# A minibinder against an Aquimarina DUF4252 protein

The starting design was a 71-residue minibinder that laid its strands and a helix against the sheet and helices of its target, a DUF4252 domain-containing protein from Aquimarina.

Target sequence: MASFLLLISCGKEVKTKKETPSGVDPSKFEITSEEGDYTAEDLETALNEAFNDNIEMEIDETVFVVDNAINKENEEKTAGIMKMLASDSYEEFKRQAEEKPKNQDGRKTLKLEEVEIQGKKVLVEKLLAVNEKGNNVILMMHAFPAGEKTIMVSSYFLEKEESKYLPVIEKSVLSAKLKE

Starting design: NDDDEEKIAKLRALAEKIRKKGPSYKPSFDDDGSLVVEKDLDFGDVDAVPITWGFVVDVDEDGELRVRLKR

All structures and binding effects here were computed, not measured.

On the binder's third strand, Trp53 lay against target Gly80, Met82 and Tyr156 and hydrogen-bonded to Ser154. Binder Leu14, Phe55 and Val67 covered a hydrophobic helical face formed by target Leu43, Leu47 and Phe51, while binder Phe43 reached from a loop to target Val137 and Leu158.

## The strands and the loop between them

The first variant changed aspartate 4 to leucine and glycine 63 to phenylalanine, and ranked worse than the start. Binder Asp4 had no stable contact, but the backbone of Gly63 had hydrogen-bonded to target Tyr38. The variant could not be placed reliably, so crowding there was only a possible explanation.

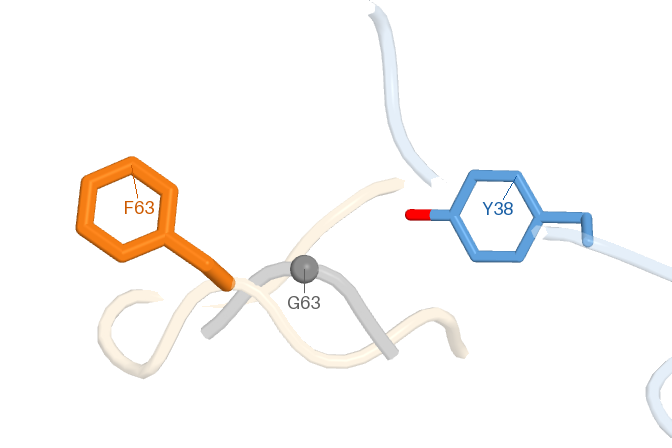
Glycine 63 to phenylalanine near target Tyr38, overlaid on the earlier pose, with the old residue gray, the new orange and the target blue. In every panel, a dashed line is a polar contact in that particular model; some don't hold up in repeat predictions, and the text doesn't count them.

Changing lysine 17 to valine and tryptophan 53 to asparagine also scored below the start. The binding position was again uncertain. Binder Lys17 had held no lasting contact, making the loss of the broad tryptophan ring the likelier cause.

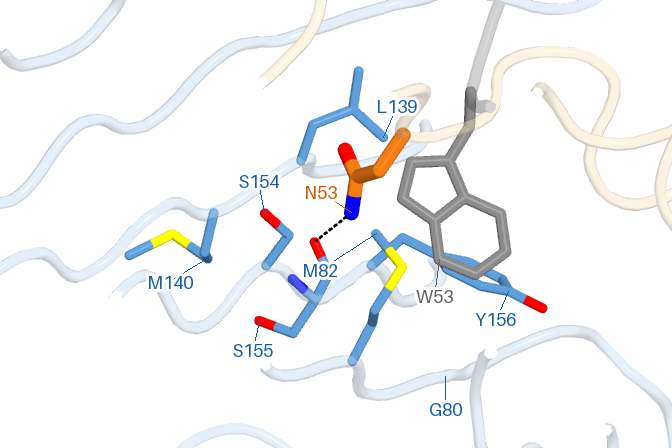
Tryptophan 53 to asparagine, with target Met82, Ser154 and Tyr156.

Aspartate 3 to asparagine, phenylalanine 43 to tryptophan and isoleucine 51 to threonine were together computed to be unfavorable. Binder Phe43 and Ile51 had rested on target Val137 and Ala129, respectively. Extra bulk or polarity may have suited them poorly, but no dependable arrangement emerged to show it.

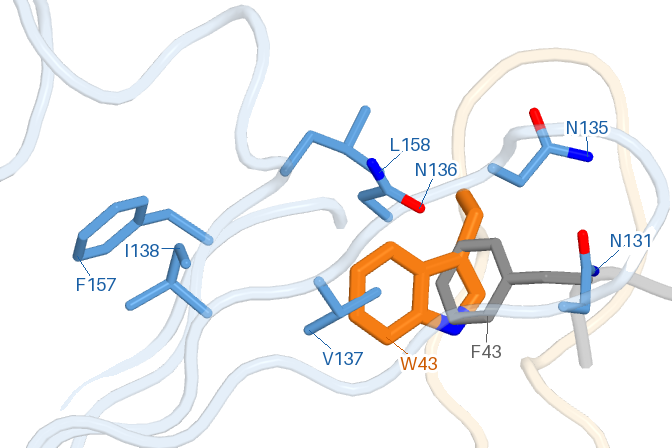
Phenylalanine 43 to tryptophan, overlaid on the earlier pose, near target Asn135, Val137 and Leu158.

Alanine 48 to glutamate with valine 67 to phenylalanine ranked far better and became the running best. Binder Glu48 found no steady partner. Phe67 kept valine's helical contacts, reached target Met84 and formed backbone hydrogen bonds with Ser87. The binder shifted, and its Lys17 gained a salt bridge to target Glu44. The ring probably filled hydrophobic space better, though neither change was tested alone.

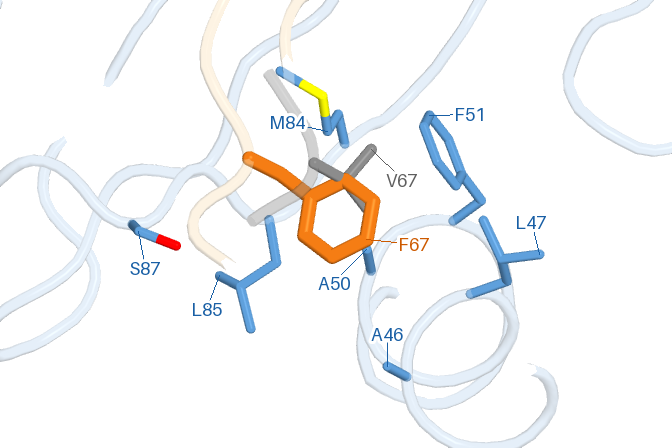
Valine 67 to phenylalanine, among target Leu47, Phe51, Met84 and Ser87.

Lysine 39 to phenylalanine and isoleucine 51 to valine left the ranking about level and were not kept. Binder position 39 traded a salt bridge with target Glu73 for packing on Asn71, while Val51 retained target Val137 and exchanged Ala129 for Leu139. These trades may have balanced.

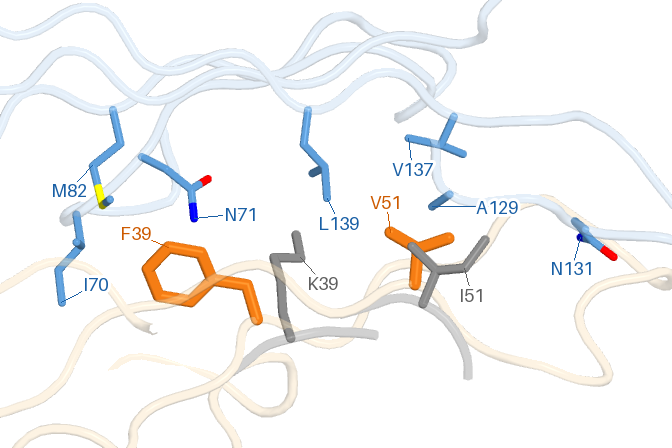
Isoleucine 51 to valine and lysine 39 to phenylalanine, with target Asn71, Ala129, Val137 and Leu139.

## The binder's helix and the target's sheet

Leucine 14 to phenylalanine, lysine 17 to valine and valine 49 to threonine scored above the running best, and all were carried forward. Binder Phe14 covered target Leu43 and Leu47 as leucine had, Val17 touched target Glu44 without the salt bridge, and Thr49 had no regular partner. In the shifted pose, binder Lys10 and Lys21 also met those leucines, suggesting a better-seated helix.

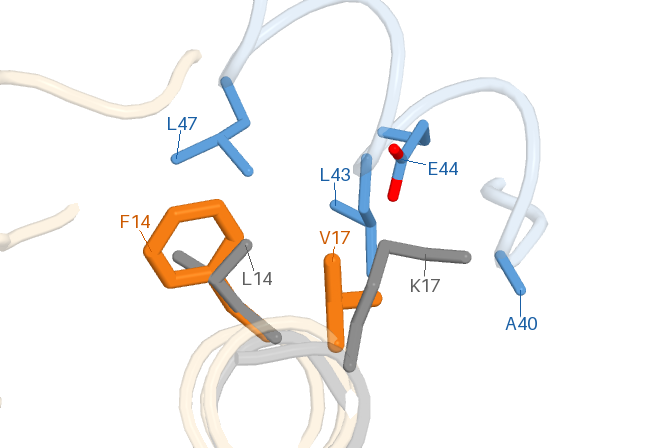
Lysine 17 to valine and leucine 14 to phenylalanine, facing target Leu43, Glu44 and Leu47.

Serine 34 to aspartate, tryptophan 53 to glycine and arginine 68 to glutamate were expected to reduce affinity greatly. Glycine only grazed target Met82 and Ser154, where tryptophan had spread across the sheet. Binder Glu68 also brought negative charge near target Asp88, while Asp34 stayed unengaged. Lost packing and repulsion could both have contributed.

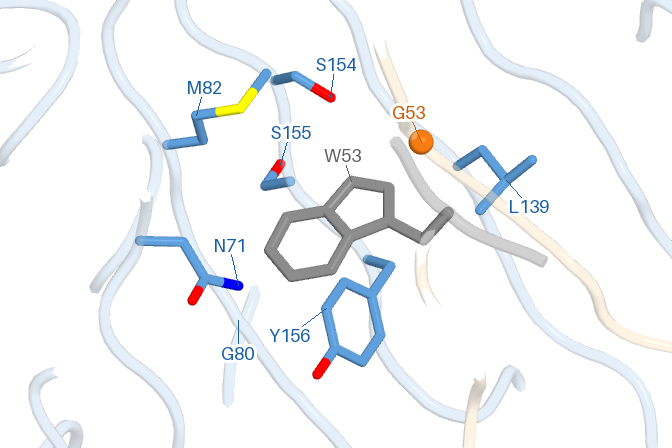
Tryptophan 53 to glycine, with target Gly80, Met82, Ser154 and Tyr156.

A variant combining phenylalanine 14 to isoleucine, isoleucine 51 to proline and tryptophan 53 to asparagine ranked far worse. Binder Ile14 lost target Leu47, and Pro51 gave up target Ala129 and Val137 for a backbone hydrogen bond to Arg107. Binder Asn53 bonded to the backbone of target Ser155, apparently a poor substitute for burying a large ring.

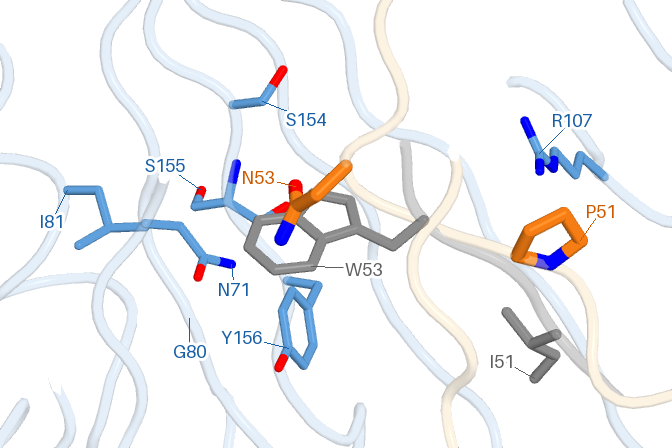
Tryptophan 53 to asparagine and isoleucine 51 to proline, with target Arg107, Ser154 and Ser155.

Lysine 10 to methionine with arginine 66 to serine scored about the same, so the running best stood. Methionine lay against target Tyr38 and Leu43 just as lysine had, suggesting that charge mattered little there. Binder Ser66 only brushed target Ser87, where arginine had packed.

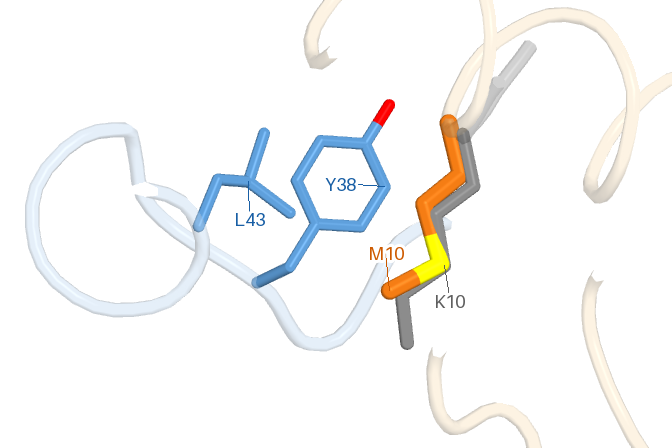
Lysine 10 to methionine, beside target Tyr38 and Leu43.

Tyrosine 25 to leucine, tryptophan 53 to asparagine and leucine 69 to isoleucine were computed to be strongly unfavorable. Binder Leu25 kept target Ile70 but lost tyrosine's hydrogen bonds to Asn68 and Asn71. Binder Ile69 left target Met141 and Met152 for Gln96 and Ala97. Binder Asn53 again surrendered most of tryptophan's packing, plausibly the main cost.

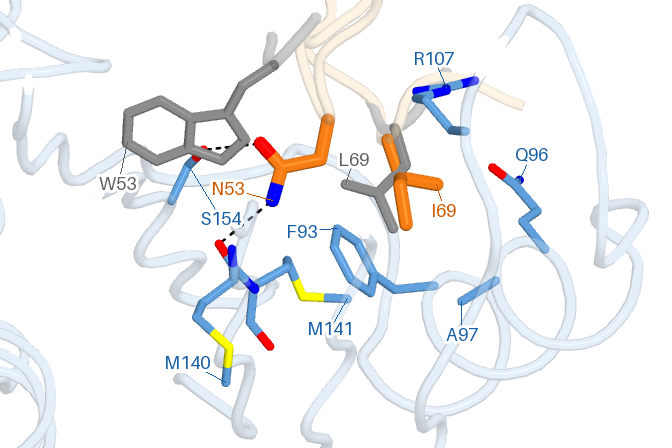
Tryptophan 53 to asparagine and leucine 69 to isoleucine, with the old binder overlaid on the new pose, near target Phe93, Met140 and Ser154.

With alanine 9 to proline and valine 17 to serine, the design scored far below the running best. Binder Ser17 lost target Glu44, and Lys10 and Lys21 came away from the target's leucines. Proline lacks the backbone hydrogen that a helix uses, so it may have distorted this segment.

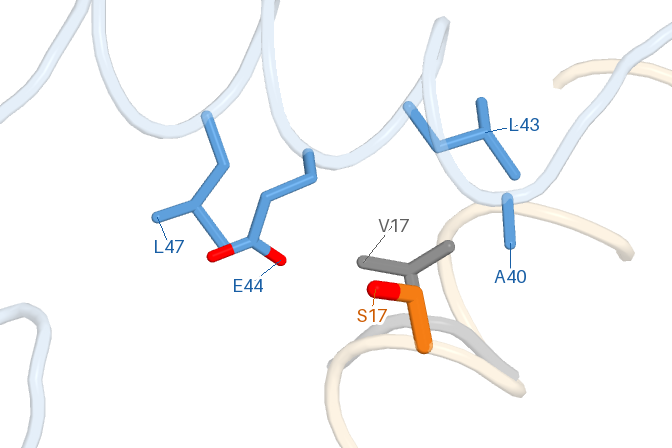
Valine 17 to serine, facing target Leu43, Glu44 and Leu47.

## The third and fourth strands

Valine 46 to aspartate and phenylalanine 67 to tyrosine were expected to leave affinity about unchanged, and were not retained. Binder position 46 still only skimmed target Lys133. Tyr67 preserved the packing on target Ala50, Phe51 and Met84 without the hydrogen bonds to Ser87, hinting that the ring mattered more than those bonds.

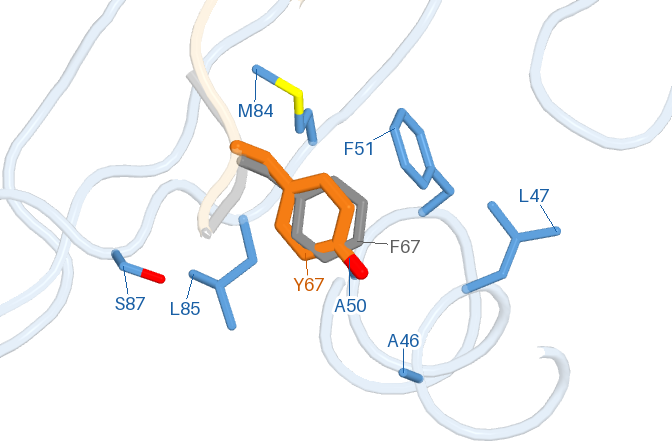
Phenylalanine 67 to tyrosine, among target Ala50, Phe51, Met84 and Ser87.

Lysine 39 to asparagine plus leucine 65 to isoleucine ranked worse. Binder Asn39 replaced the salt bridge to target Glu73 with a hydrogen bond to Asn71, while binder Ile65 stayed on target Leu43. That bridge had been lost earlier without an overall penalty, so the contacts did not clearly explain this result.

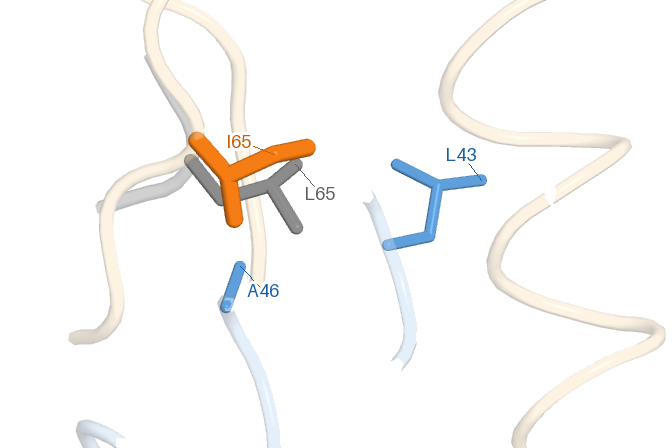
Leucine 65 to isoleucine, beside target Leu43 and Ala46.

Changing aspartate 47 to tyrosine and phenylalanine 55 to methionine was expected to reduce affinity sharply. Binder Tyr47 gained contacts with target Asn131 and Asn135. Met55 held target Phe51 and Met84 but lost Ile70 and Met82, and the pose moved. A flexible chain probably filled this hydrophobic site less well than a flat ring.

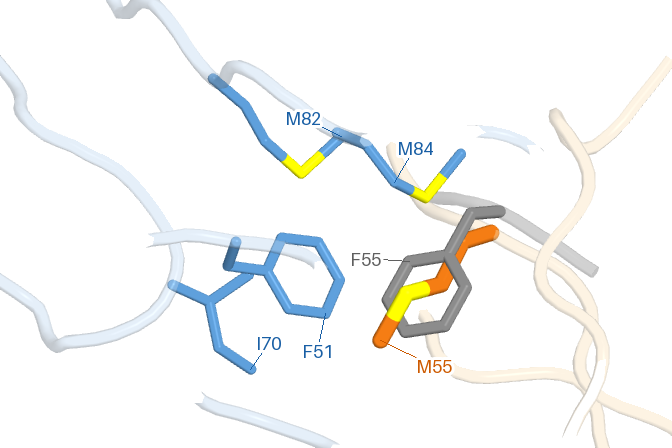
Phenylalanine 55 to methionine, among target Phe51, Ile70, Met82 and Met84.

Phenylalanine 14 to glycine with threonine 52 to glutamine scored far below the running best. Binder Gly14 lost nearly all packing on target Leu43 and Leu47, and glycine also tends to loosen helices. Binder Gln52 kept the backbone hydrogen bond to target Arg107 but not threonine's side-chain bond. Either change could have been costly.

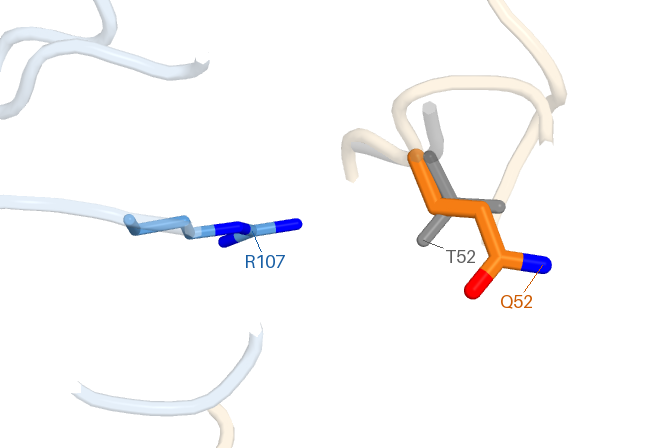
Threonine 52 to glutamine beside target Arg107, with the old binder overlaid on the new pose.

## The rim of the interface

Lysine 21 to leucine and aspartate 47 to serine ranked on a par with the running best, which stayed. Binder Leu21 gave up a salt bridge with target Glu44 and reached Ile70, while binder Ser47 hydrogen-bonded to target Glu132. Gains and losses seemed to cancel.

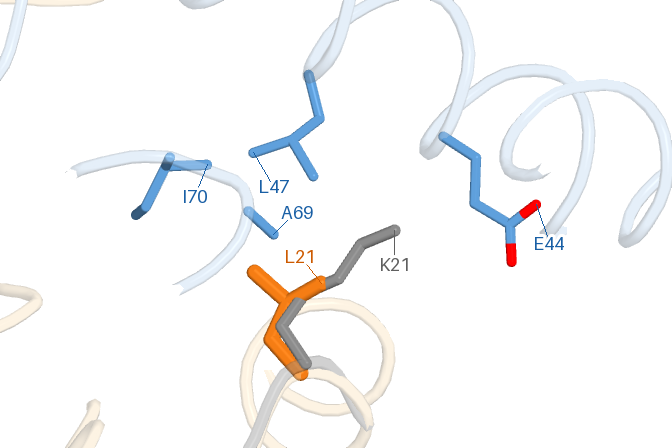
Lysine 21 to leucine, with target Glu44, Leu47, Ala69 and Ile70.

Glycine 22 to valine and leucine 69 to proline were expected to enhance affinity, and both were kept. Binder Val22 added hydrophobic contact with target Ile70, where glycine had offered none. Pro69 stayed against target Phe93 and Met152 but lost Met141. New packing or stiffer loops may have explained the gain.

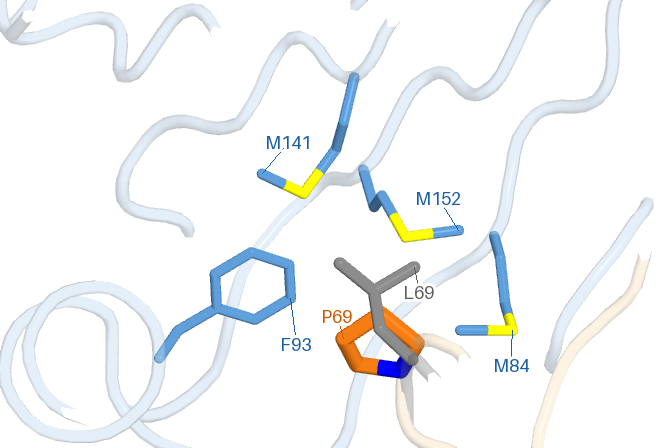
Leucine 69 to proline, with target Phe93, Met141 and Met152.

## The interface as a whole

That variant was the best overall, ranking far better than the start, with a confidently predicted interface. It carried the new residues Phe14, Val17, Val22, Glu48, Thr49, Phe67 and Pro69.

Final design: NDDDEEKIAKLRAFAEVIRKKVPSYKPSFDDDGSLVVEKDLDFGDVDETPITWGFVVDVDEDGELRFRPKR

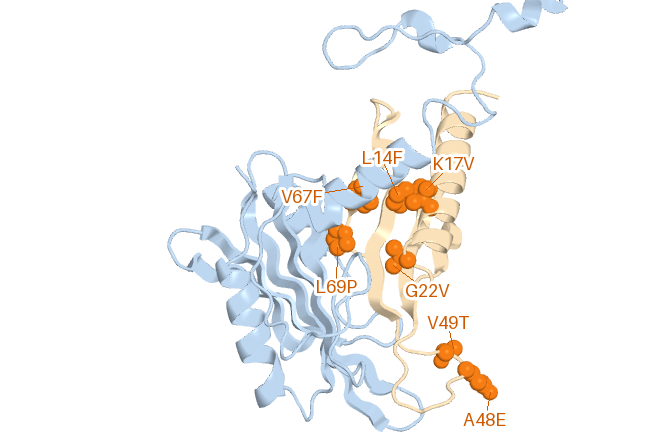
The final complex, with the target pale blue, the binder pale orange and side chains that differ from the start as orange spheres.

Because changes came in groups, the preferences at single positions remained inferences. The predictions favored an aromatic core on the binder: tryptophan at 53 against the target's sheet, phenylalanine at 55 between target Phe51, Ile70 and Met82, and phenylalanine or tyrosine at 67 against target Ala50, Phe51 and Met84. They also favored an intact helix presenting a large hydrophobic residue at 14, such as phenylalanine, to target Leu43 and Leu47.

Around that core, the preferred designs had hydrophobic side chains at binder positions 22, 43 and 51, hydrogen-bonding Tyr25 and Thr52, and proline at 69. Binder positions 10 and 21 accepted either lysine or the hydrophobic replacement tried. The predictions went against variants that shrank the rings at 14, 53 or 55, put proline or glycine into the helix, or set an acidic side chain beside target Asp88, and new hydrogen bonds did not rescue those that had lost core packing.